Review of a minibinder against a hemerythrin-like protein

The target was a hemerythrin-like domain-containing protein from Oxalobacteraceae.

Target sequence: MATTSVTPARPRALCAALRHGRKMLCRRIADMAAGPDDMLGRGFAALVAAVEAAFRHEELIMETLGYVHLHEHREENAVVLSALHRVLPDVERGDHMLGRQVLAALDEVLALHRLSGDLALTVATRAPAARARGRAAQATSHVAAHRPHTR

Starting binder sequence: MEKLKRLMSEVIAEFPEFDPEELKFFKRLKNAYAFLFTAFLGDNLDDEAVAELFREMAKRYKEMRNEGVSKEEAQFEVFKGMGKVYFDKMMARQ

In silico complex, binder last:
């Protein structure tokens, strides 16, 4: 008798992990924004690394979920990271006004990024389901009958 | 960055029919992409060209809404389209 009674990771748990990761990153940005200028300059590289790690984790979750627009999402993430890396030296050298502008802009980017992810999951669950129906042997990543999110 | 934000704000003002939710979305799009274009392009930034691309996205949003596309889906298409235009400009600069 096979002892495997546990299914692989469930889509709802993966979606929750995605939202949690975004929330934690947003909190970190807010903390840095509320902090003093010298903490901003010294901590900015760590923030950029945290954004990169969060995006990598997000992309792994989206890949596991079978998100059909993952390629475009990776391109968007790369654009954000490229911009952050371009401004990083100036912020480290003490351009704290630039650093504050970057934190504010990153908040806006992440809010749009969350909207994109939420809408993308909604669109994916509404796509024609001929290849994604639960008749496939890989049922753990294909949760049929998800109600589309209204956002 | 300040000039680009001003131009994009003027674009938003060209659409007085936007309701508060739509205004919030386009203001977010403005703030995010003013940062992204400025940070990536630096001295090569063409403020007027970016503002024109932003205007095209607002027009496309309006067209989709007039065709019955939901706010959420139209916002997604504009956000995706803005990202693609930005990405294509990155690749075209060689």
């Amino acid at each position: 008798m096979a002892t495997t009674s546990v299914t692989p990771a469930r889509p709802r748990a993966l979606c929750a992990a995605l939202r949690h990761g975004r929330k934690m990153l947003c909190r970190r940005i807010a903390d840095m924004a509320a902090g003093p200028d010298d903490m901003l300059g010294r901590g900015f590289a760590a923030l950029v690394a945290a954004v990169e790690a969060a995006f990598r984790h997000e992309e792994l979750i989206m890949e596991t979920l079978g998100y059909v627009h993952l390629h475009e999402h990776r391109e968007e993430n790369a654009v954000v990271l490229s911009a952050l890396h371009r401004v990083l030296p100036d912020v480290e050298r003490g351009d704290h006004m630039l650093g504050r502008q970057v934190l504010a802009a990153l908040d806006e980017v992440l809010a749009l990024h969350r909207l994109s992810g939420d809408l993308a999951l909604t669109v994916a669950t509404r796509a024609p389901a001929a290849r994604a129906r639960g008749r496939a042997a890989q049922a753990t990543s294909h949760v049929a009958a998800h109600r589309p999110h209204t956002r | 960055m300040e000039k680009l934000k001003r131009l994009m704000s003027e674009v938003i003002a060209e659409f007085p029919e936007f309701d508060p939710e739509e205004l919030k979305f386009f203001k977010r799009l403005k703030n995010a992409y003013a940062f992204l274009f400025t940070a990536f392009l630096g001295d090569n930034l063409d403020d007027e060209a970016v503002a024109e691309l932003f205007r095209e996205m607002a027009k496309r949003y309006k067209e989709m809404r007039n065709e019955g596309v939901s706010k959420e889906e139209a916002q997604f298409e504009v956000f995706k389209g803005m990202g693609k235009v930005y990405f294509d400009k990155m690749m075209a600069r060689q």

All structures and binding effects described here were predicted by computation, and none was measured.

1. With tyrosine in place of the binder's Leu29, predicted binding was weaker than for the starting design, which remained the parent. Leu29, on the binder's second helix, had rested against the target's Leu112, a match of two aliphatic side chains. The candidate could not be placed reliably on the target, so the tyrosine's contacts were unknown. A larger ring with a polar hydroxyl may have been harder to seat there, at least with the rest of the binder unchanged.

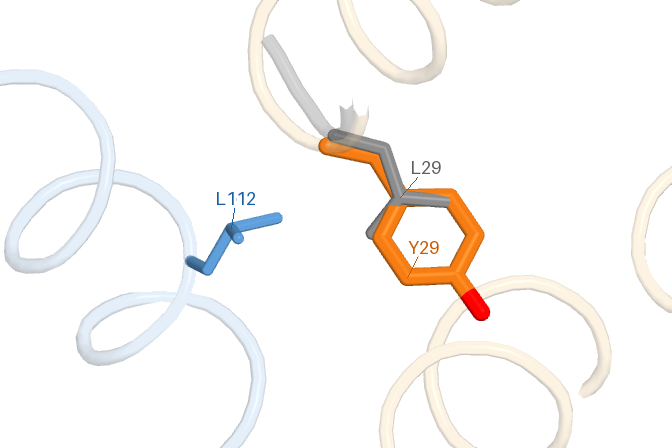
Tyrosine (orange) in place of the binder's Leu29 (gray), with the target's Leu112 in blue. Dashes in these pictures mark polar contacts in a single prediction; the discussion ignores those that don't recur across predictions.

2. Aspartate in place of Glu72, on the binder's fourth helix, left predicted affinity about the same. The glutamate had no consistent partner on the target, and the shorter aspartate only grazed the target's Leu115. The binder's Met90 also picked up the target's Ala78, without evident benefit. Keeping the charge at so peripheral a position probably changed little, and the parent was retained.

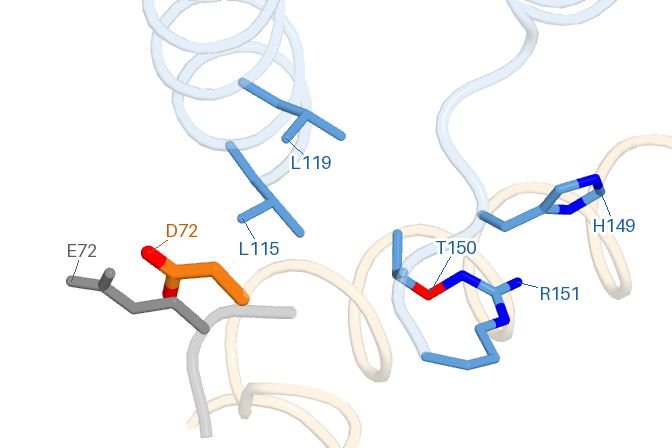
Aspartate in place of the binder's Glu72, with target residues Leu115, Leu119, His149, Thr150 and Arg151.

3. Isoleucine in place of Phe40, on the binder's second helix, was predicted to improve binding. The phenylalanine had lain against the target's Arg86 and made a backbone hydrogen bond to it. Isoleucine kept that bond, which needs no particular side chain, but settled against the target's Ser82. Elsewhere, the binder's Phe76 gained contact with the target's His69. The smaller, branched side chain may have fitted the surface of the target helix better than the ring. This candidate became the parent.

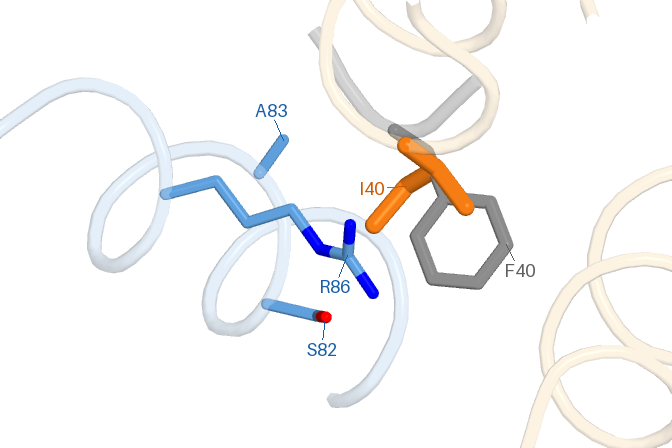
Isoleucine in place of the binder's Phe40, with target residues Ser82, Ala83 and Arg86.

4. Tryptophan in place of the binder's Phe35 was expected to hurt binding, and it was not kept. From the second helix, Phe35 had reached a nonpolar patch formed by the target's Ala83, Val102 and Ala105. No dependable bound arrangement emerged with tryptophan. Since both side chains are aromatic, size was a likely cause: a space suited to a single ring may not have admitted two fused ones.

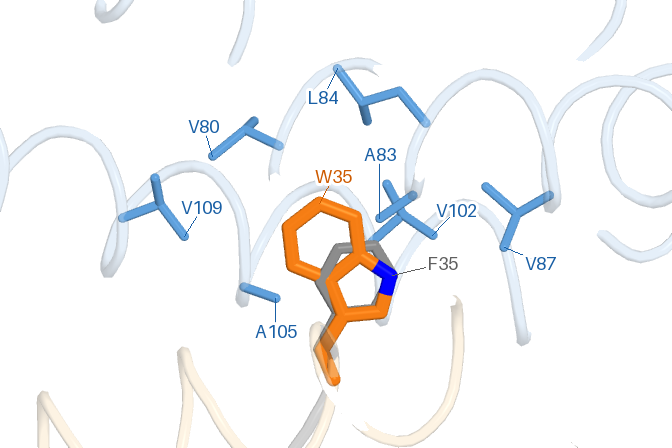
Tryptophan in place of the binder's Phe35, laid onto the parent's pose, with target residues including Ala83, Val102, Ala105 and Val109.

5. Valine in place of the binder's Leu29 made no appreciable difference to predicted binding. Like leucine, valine met the target's Leu112, despite being a carbon shorter. The position appeared to tolerate a smaller aliphatic side chain more readily than it had the tyrosine of candidate 1. The parent kept its leucine.

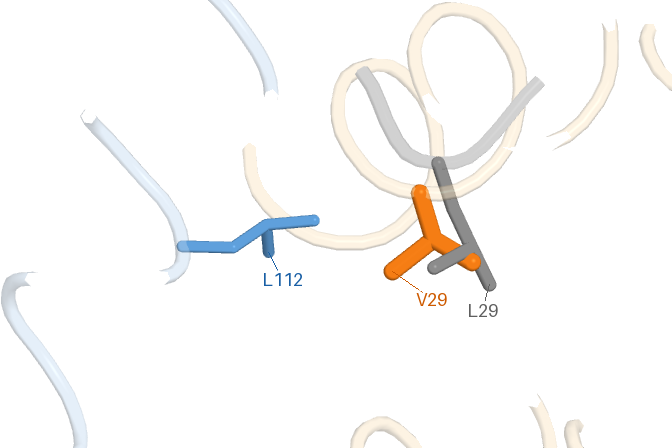
Valine in place of the binder's Leu29, with the target's Leu112.

6. With lysine in place of Arg28, on the binder's second helix, predicted affinity decreased. Arginine had formed a salt bridge with the target's Glu108 while lying along that residue, Ala111 and Leu112. Lysine preserved the salt bridge and the contacts with Ala111 and Leu112, but no longer fitted closely against Glu108. The binder's Met1 also lost touch with the target's Gln101. Positive charge alone seemed insufficient, perhaps because lysine lacks arginine's broad, flat end group. Arg28 stayed.

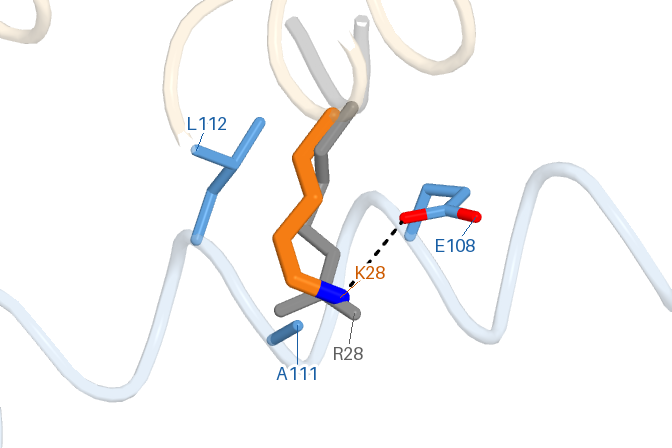
Lysine in place of the binder's Arg28, with target residues Glu108, Ala111 and Leu112.

7. A candidate with glutamine in place of Arg28 and tryptophan in place of Phe87 was expected to be a weaker binder, and its position on the target was uncertain. Neutral glutamine could not have reproduced the salt bridge to the target's Glu108. Tryptophan added bulk on the binder's fourth helix, where Phe87 had covered the target's Glu75 and Val79. Either substitution, or both, could have been responsible, and neither was carried forward.

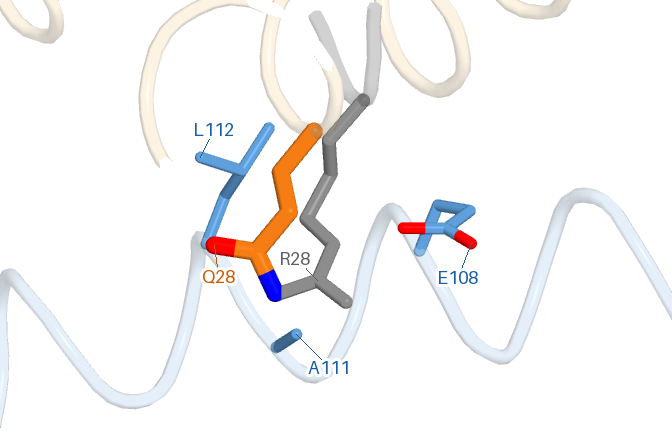
Glutamine in place of the binder's Arg28, with target residues Glu108, Ala111 and Leu112.

8. When the binder carried leucine in place of Glu2 and isoleucine in place of Ala32, predicted binding was much weaker. Glu2, on the first helix, had only brushed the target's Gln101, whereas Ala32, on the second, had sat directly against the target's Glu108 and Val109. The candidate gave no trustworthy model of the complex. Crowding at position 32 was the more plausible cause, because alanine lets helices approach closely, but the substitutions were not tested separately. Both were dropped.

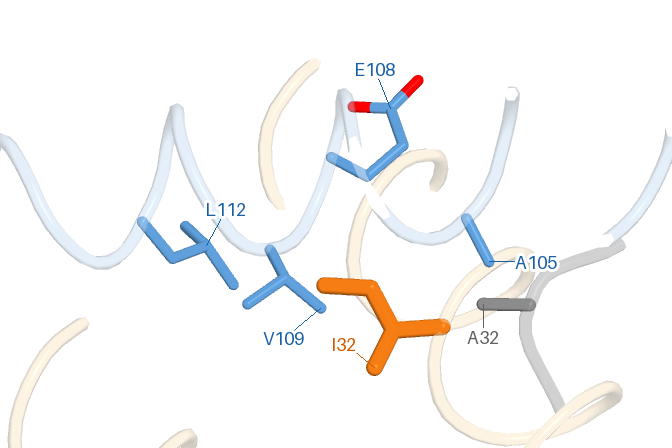
Isoleucine in place of the binder's Ala32, with target residues Ala105, Glu108, Val109 and Leu112.

9. Tyrosine in place of the binder's Leu29, together with isoleucine in place of its Phe76, left predicted affinity essentially unchanged. The tyrosine made only glancing contact with the target's Leu112. On the fourth helix, Phe76 had reached the target's His69, Ser116 and Leu119, of which isoleucine kept just Leu119. The binder's Leu36, Tyr86 and Met90 all lost contact with the target's Val79. These contacts did not explain why the pair was tolerated when Tyr29 alone was not. The parent stood.

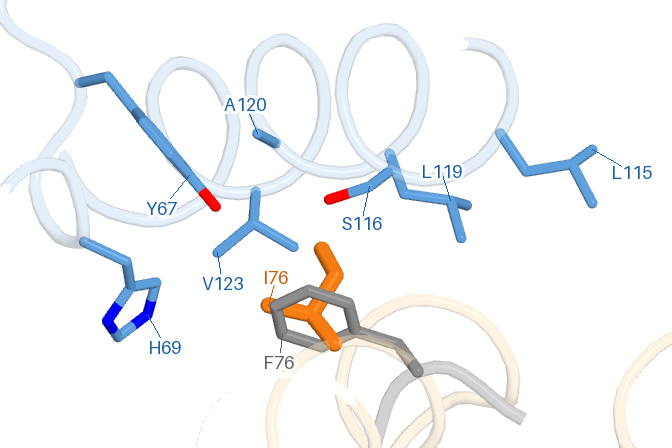
Isoleucine in place of the binder's Phe76, with target residues including His69, Leu115, Ser116 and Leu119.

10. Phenylalanine in place of the binder's Arg28 was predicted to impair binding severely, and it was set aside. The candidate had no well-defined placement on the target. A nonpolar ring might in principle have suited the target's Ala111 and Leu112, but it offered no charge to pair with Glu108. The result suggested that hydrophobic bulk could not stand in for arginine's flexible stem and charged tip.

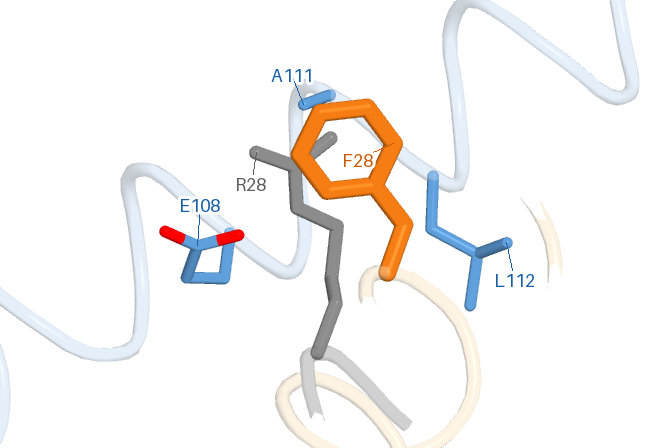
Phenylalanine in place of the binder's Arg28, with target residues Glu108, Ala111 and Leu112.

11. Histidine in place of the binder's Arg28 decreased predicted affinity. Again the modelled complex was too uncertain for its contacts to be read. Histidine can form hydrogen bonds, but it is shorter than arginine and mostly uncharged at neutral pH, so it was probably a poor partner for the target's Glu108. Together with the earlier substitutions at this position, it pointed to a need for charge, reach and shape at once. The parent kept arginine.

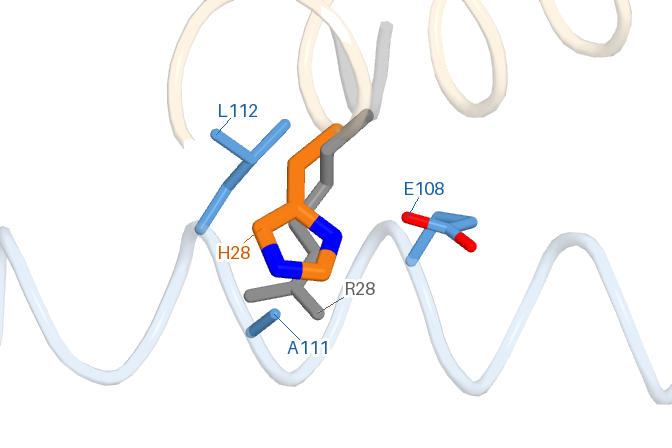
Histidine in place of the binder's Arg28, with target residues Glu108, Ala111 and Leu112.

12. The candidate with lysine in place of Phe25, on the second helix, was expected to be a far weaker binder. Phe25 had lain across the target's Leu112 and Leu115, and with lysine no convincing bound structure was obtained. The substitution presumably removed a useful hydrophobic surface and brought a charge toward leucines that could not compensate for its loss of water. It was not adopted.

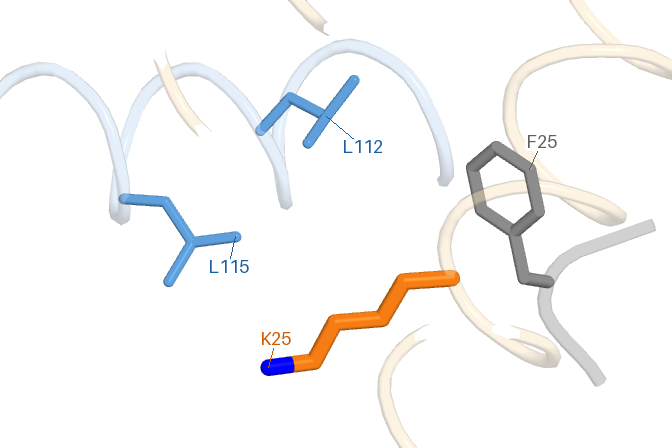
Lysine in place of the binder's Phe25, with target residues Leu112 and Leu115.

13. Valine in place of Ala39, on the binder's second helix, was expected neither to help nor to hurt. Alanine had touched only the target's Ala83, while valine extended to Arg86 and Val87 as well. However, the binder's Phe35 lost the target's Ala83, and the binder's Leu36 lost the target's Val79. The local gain may have been offset by those neighbouring losses, and the parent was unchanged.

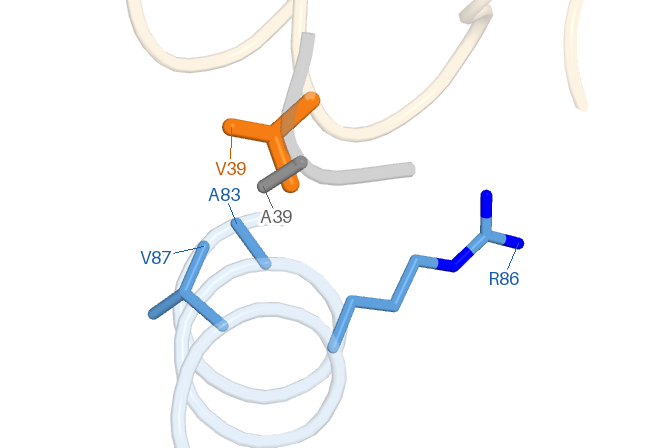
Valine in place of the binder's Ala39, with target residues Ala83, Arg86 and Val87.

14. With isoleucine in place of Glu73 and asparagine in place of Phe79, both on the binder's fourth helix, predicted affinity increased. Position 73 had no persistent contact with the target before or after. Phe79 had pressed against the target's Glu76 and Leu112, whereas asparagine only skimmed those residues and Ser116, so the contacts did not account for the gain. A small polar residue might have been a better neighbour for the target's Glu76, or removing a negative charge might have helped indirectly, but neither substitution was isolated. Both passed into the new parent.

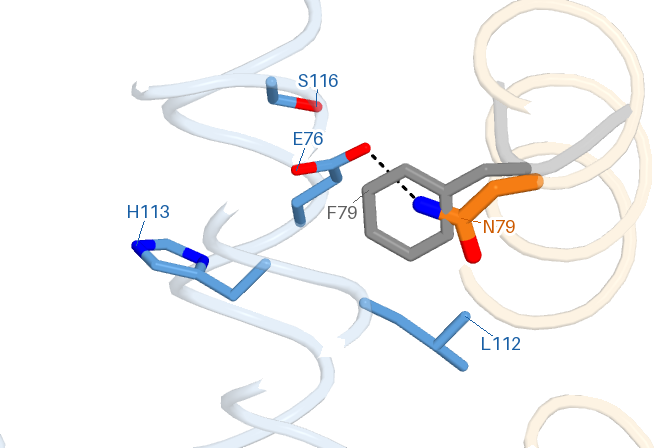
Asparagine in place of the binder's Phe79, with target residues Glu76, Leu112, His113 and Ser116.

15. Isoleucine in place of the binder's Phe76, this time as the only substitution, gave predicted binding on a par with the parent's. The ring had contacted the target's His69, Ser116 and Leu119, and isoleucine instead met Leu115 and Leu119. Hydrophobic contact around the target's Leu119 seemed achievable with either side chain, in keeping with candidate 9. Phenylalanine was retained.

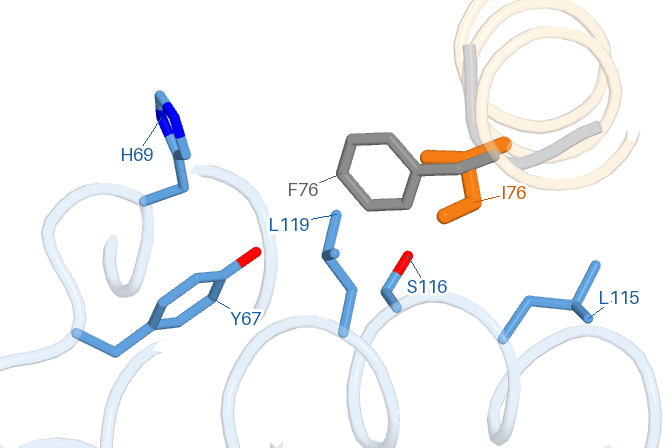
Isoleucine in place of the binder's Phe76, with target residues Tyr67, His69, Leu115, Ser116 and Leu119.

16. Leucine in place of Tyr86, on the binder's fourth helix, made predicted binding much stronger. Both side chains rested on the target's Val79, and the new contacts appeared elsewhere: the binder's Ile40 reached the target's Ala83, and the binder's Gln75 and Phe76 reached the target's Leu115. A compact aliphatic residue may have matched the valine better than a long ring with a hydroxyl, allowing both binder helices to settle more closely. This candidate became the parent.

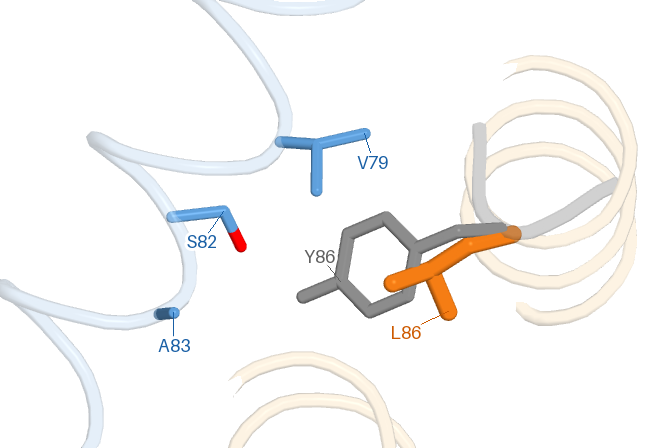
Leucine in place of the binder's Tyr86, with target residues Val79, Ser82 and Ala83.

17. With tyrosine in place of the binder's Phe87, predicted affinity stayed roughly level. Either ring lay against the target's Glu75 and Val79. The added hydroxyl gained no new partner, but was apparently tolerated at this partly polar spot. The substitution was not carried forward.

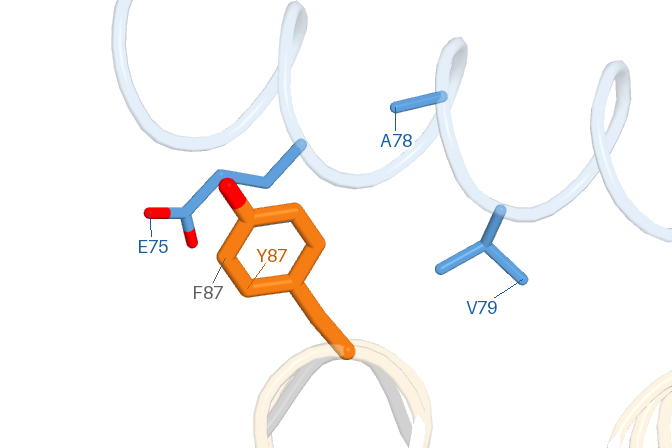
Tyrosine in place of the binder's Phe87, with target residues Glu75, Ala78 and Val79.

The best design overall was candidate 16, with a confidently modelled interface and much stronger predicted binding than the starting design. It carried isoleucine in place of Phe40, isoleucine in place of Glu73, asparagine in place of Phe79 and leucine in place of Tyr86.

Final binder sequence: MEKLKRLMSEVIAEFPEFDPEELKFFKRLKNAYAFLFTAILGDNLDDEAVAELFREMAKRYKEMRNEGVSKEIAQFEVNKGMGKVLFDKMMARQ

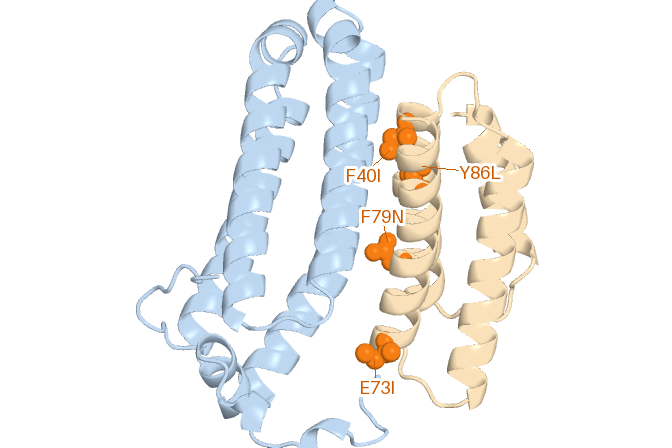
The whole final complex, with the target in pale blue, the binder in pale orange and the side chains that differ from the starting design as orange spheres.

The predictions favored a largely hydrophobic face built from the binder's second and fourth helices. On the second, Phe25, Leu29 and Tyr33 gathered around the target's Leu112, and valine also served at position 29. The binder's Phe35 covered the target's Ala83, Val102 and Ala105, while the binder's Leu36 met the target's Val79, Val80 and Val109. The target's Glu108 took a salt bridge from the binder's Arg28 and a hydrogen bond from its Asn31, with the small Ala32 alongside. Alanine was sufficient at binder position 39, and isoleucine was preferred to phenylalanine at 40, where the backbone bonded to the target's Arg86.

On the fourth helix, the predictions favored leucine at 86, which joined the binder's Phe87 and Met90 around the target's Val79. Position 87 accepted phenylalanine or tyrosine, and 76 accepted phenylalanine or isoleucine. The binder's Lys84 paired with the target's Glu75 but was never varied, and its Ile73 and Asn79 were supported only as a pair. The binder substitutions to avoid, on predicted binding, were lysine at 25, any of the tested replacements for Arg28, tyrosine alone at 29, tryptophan at 35 and, less certainly, a bulky side chain at 32.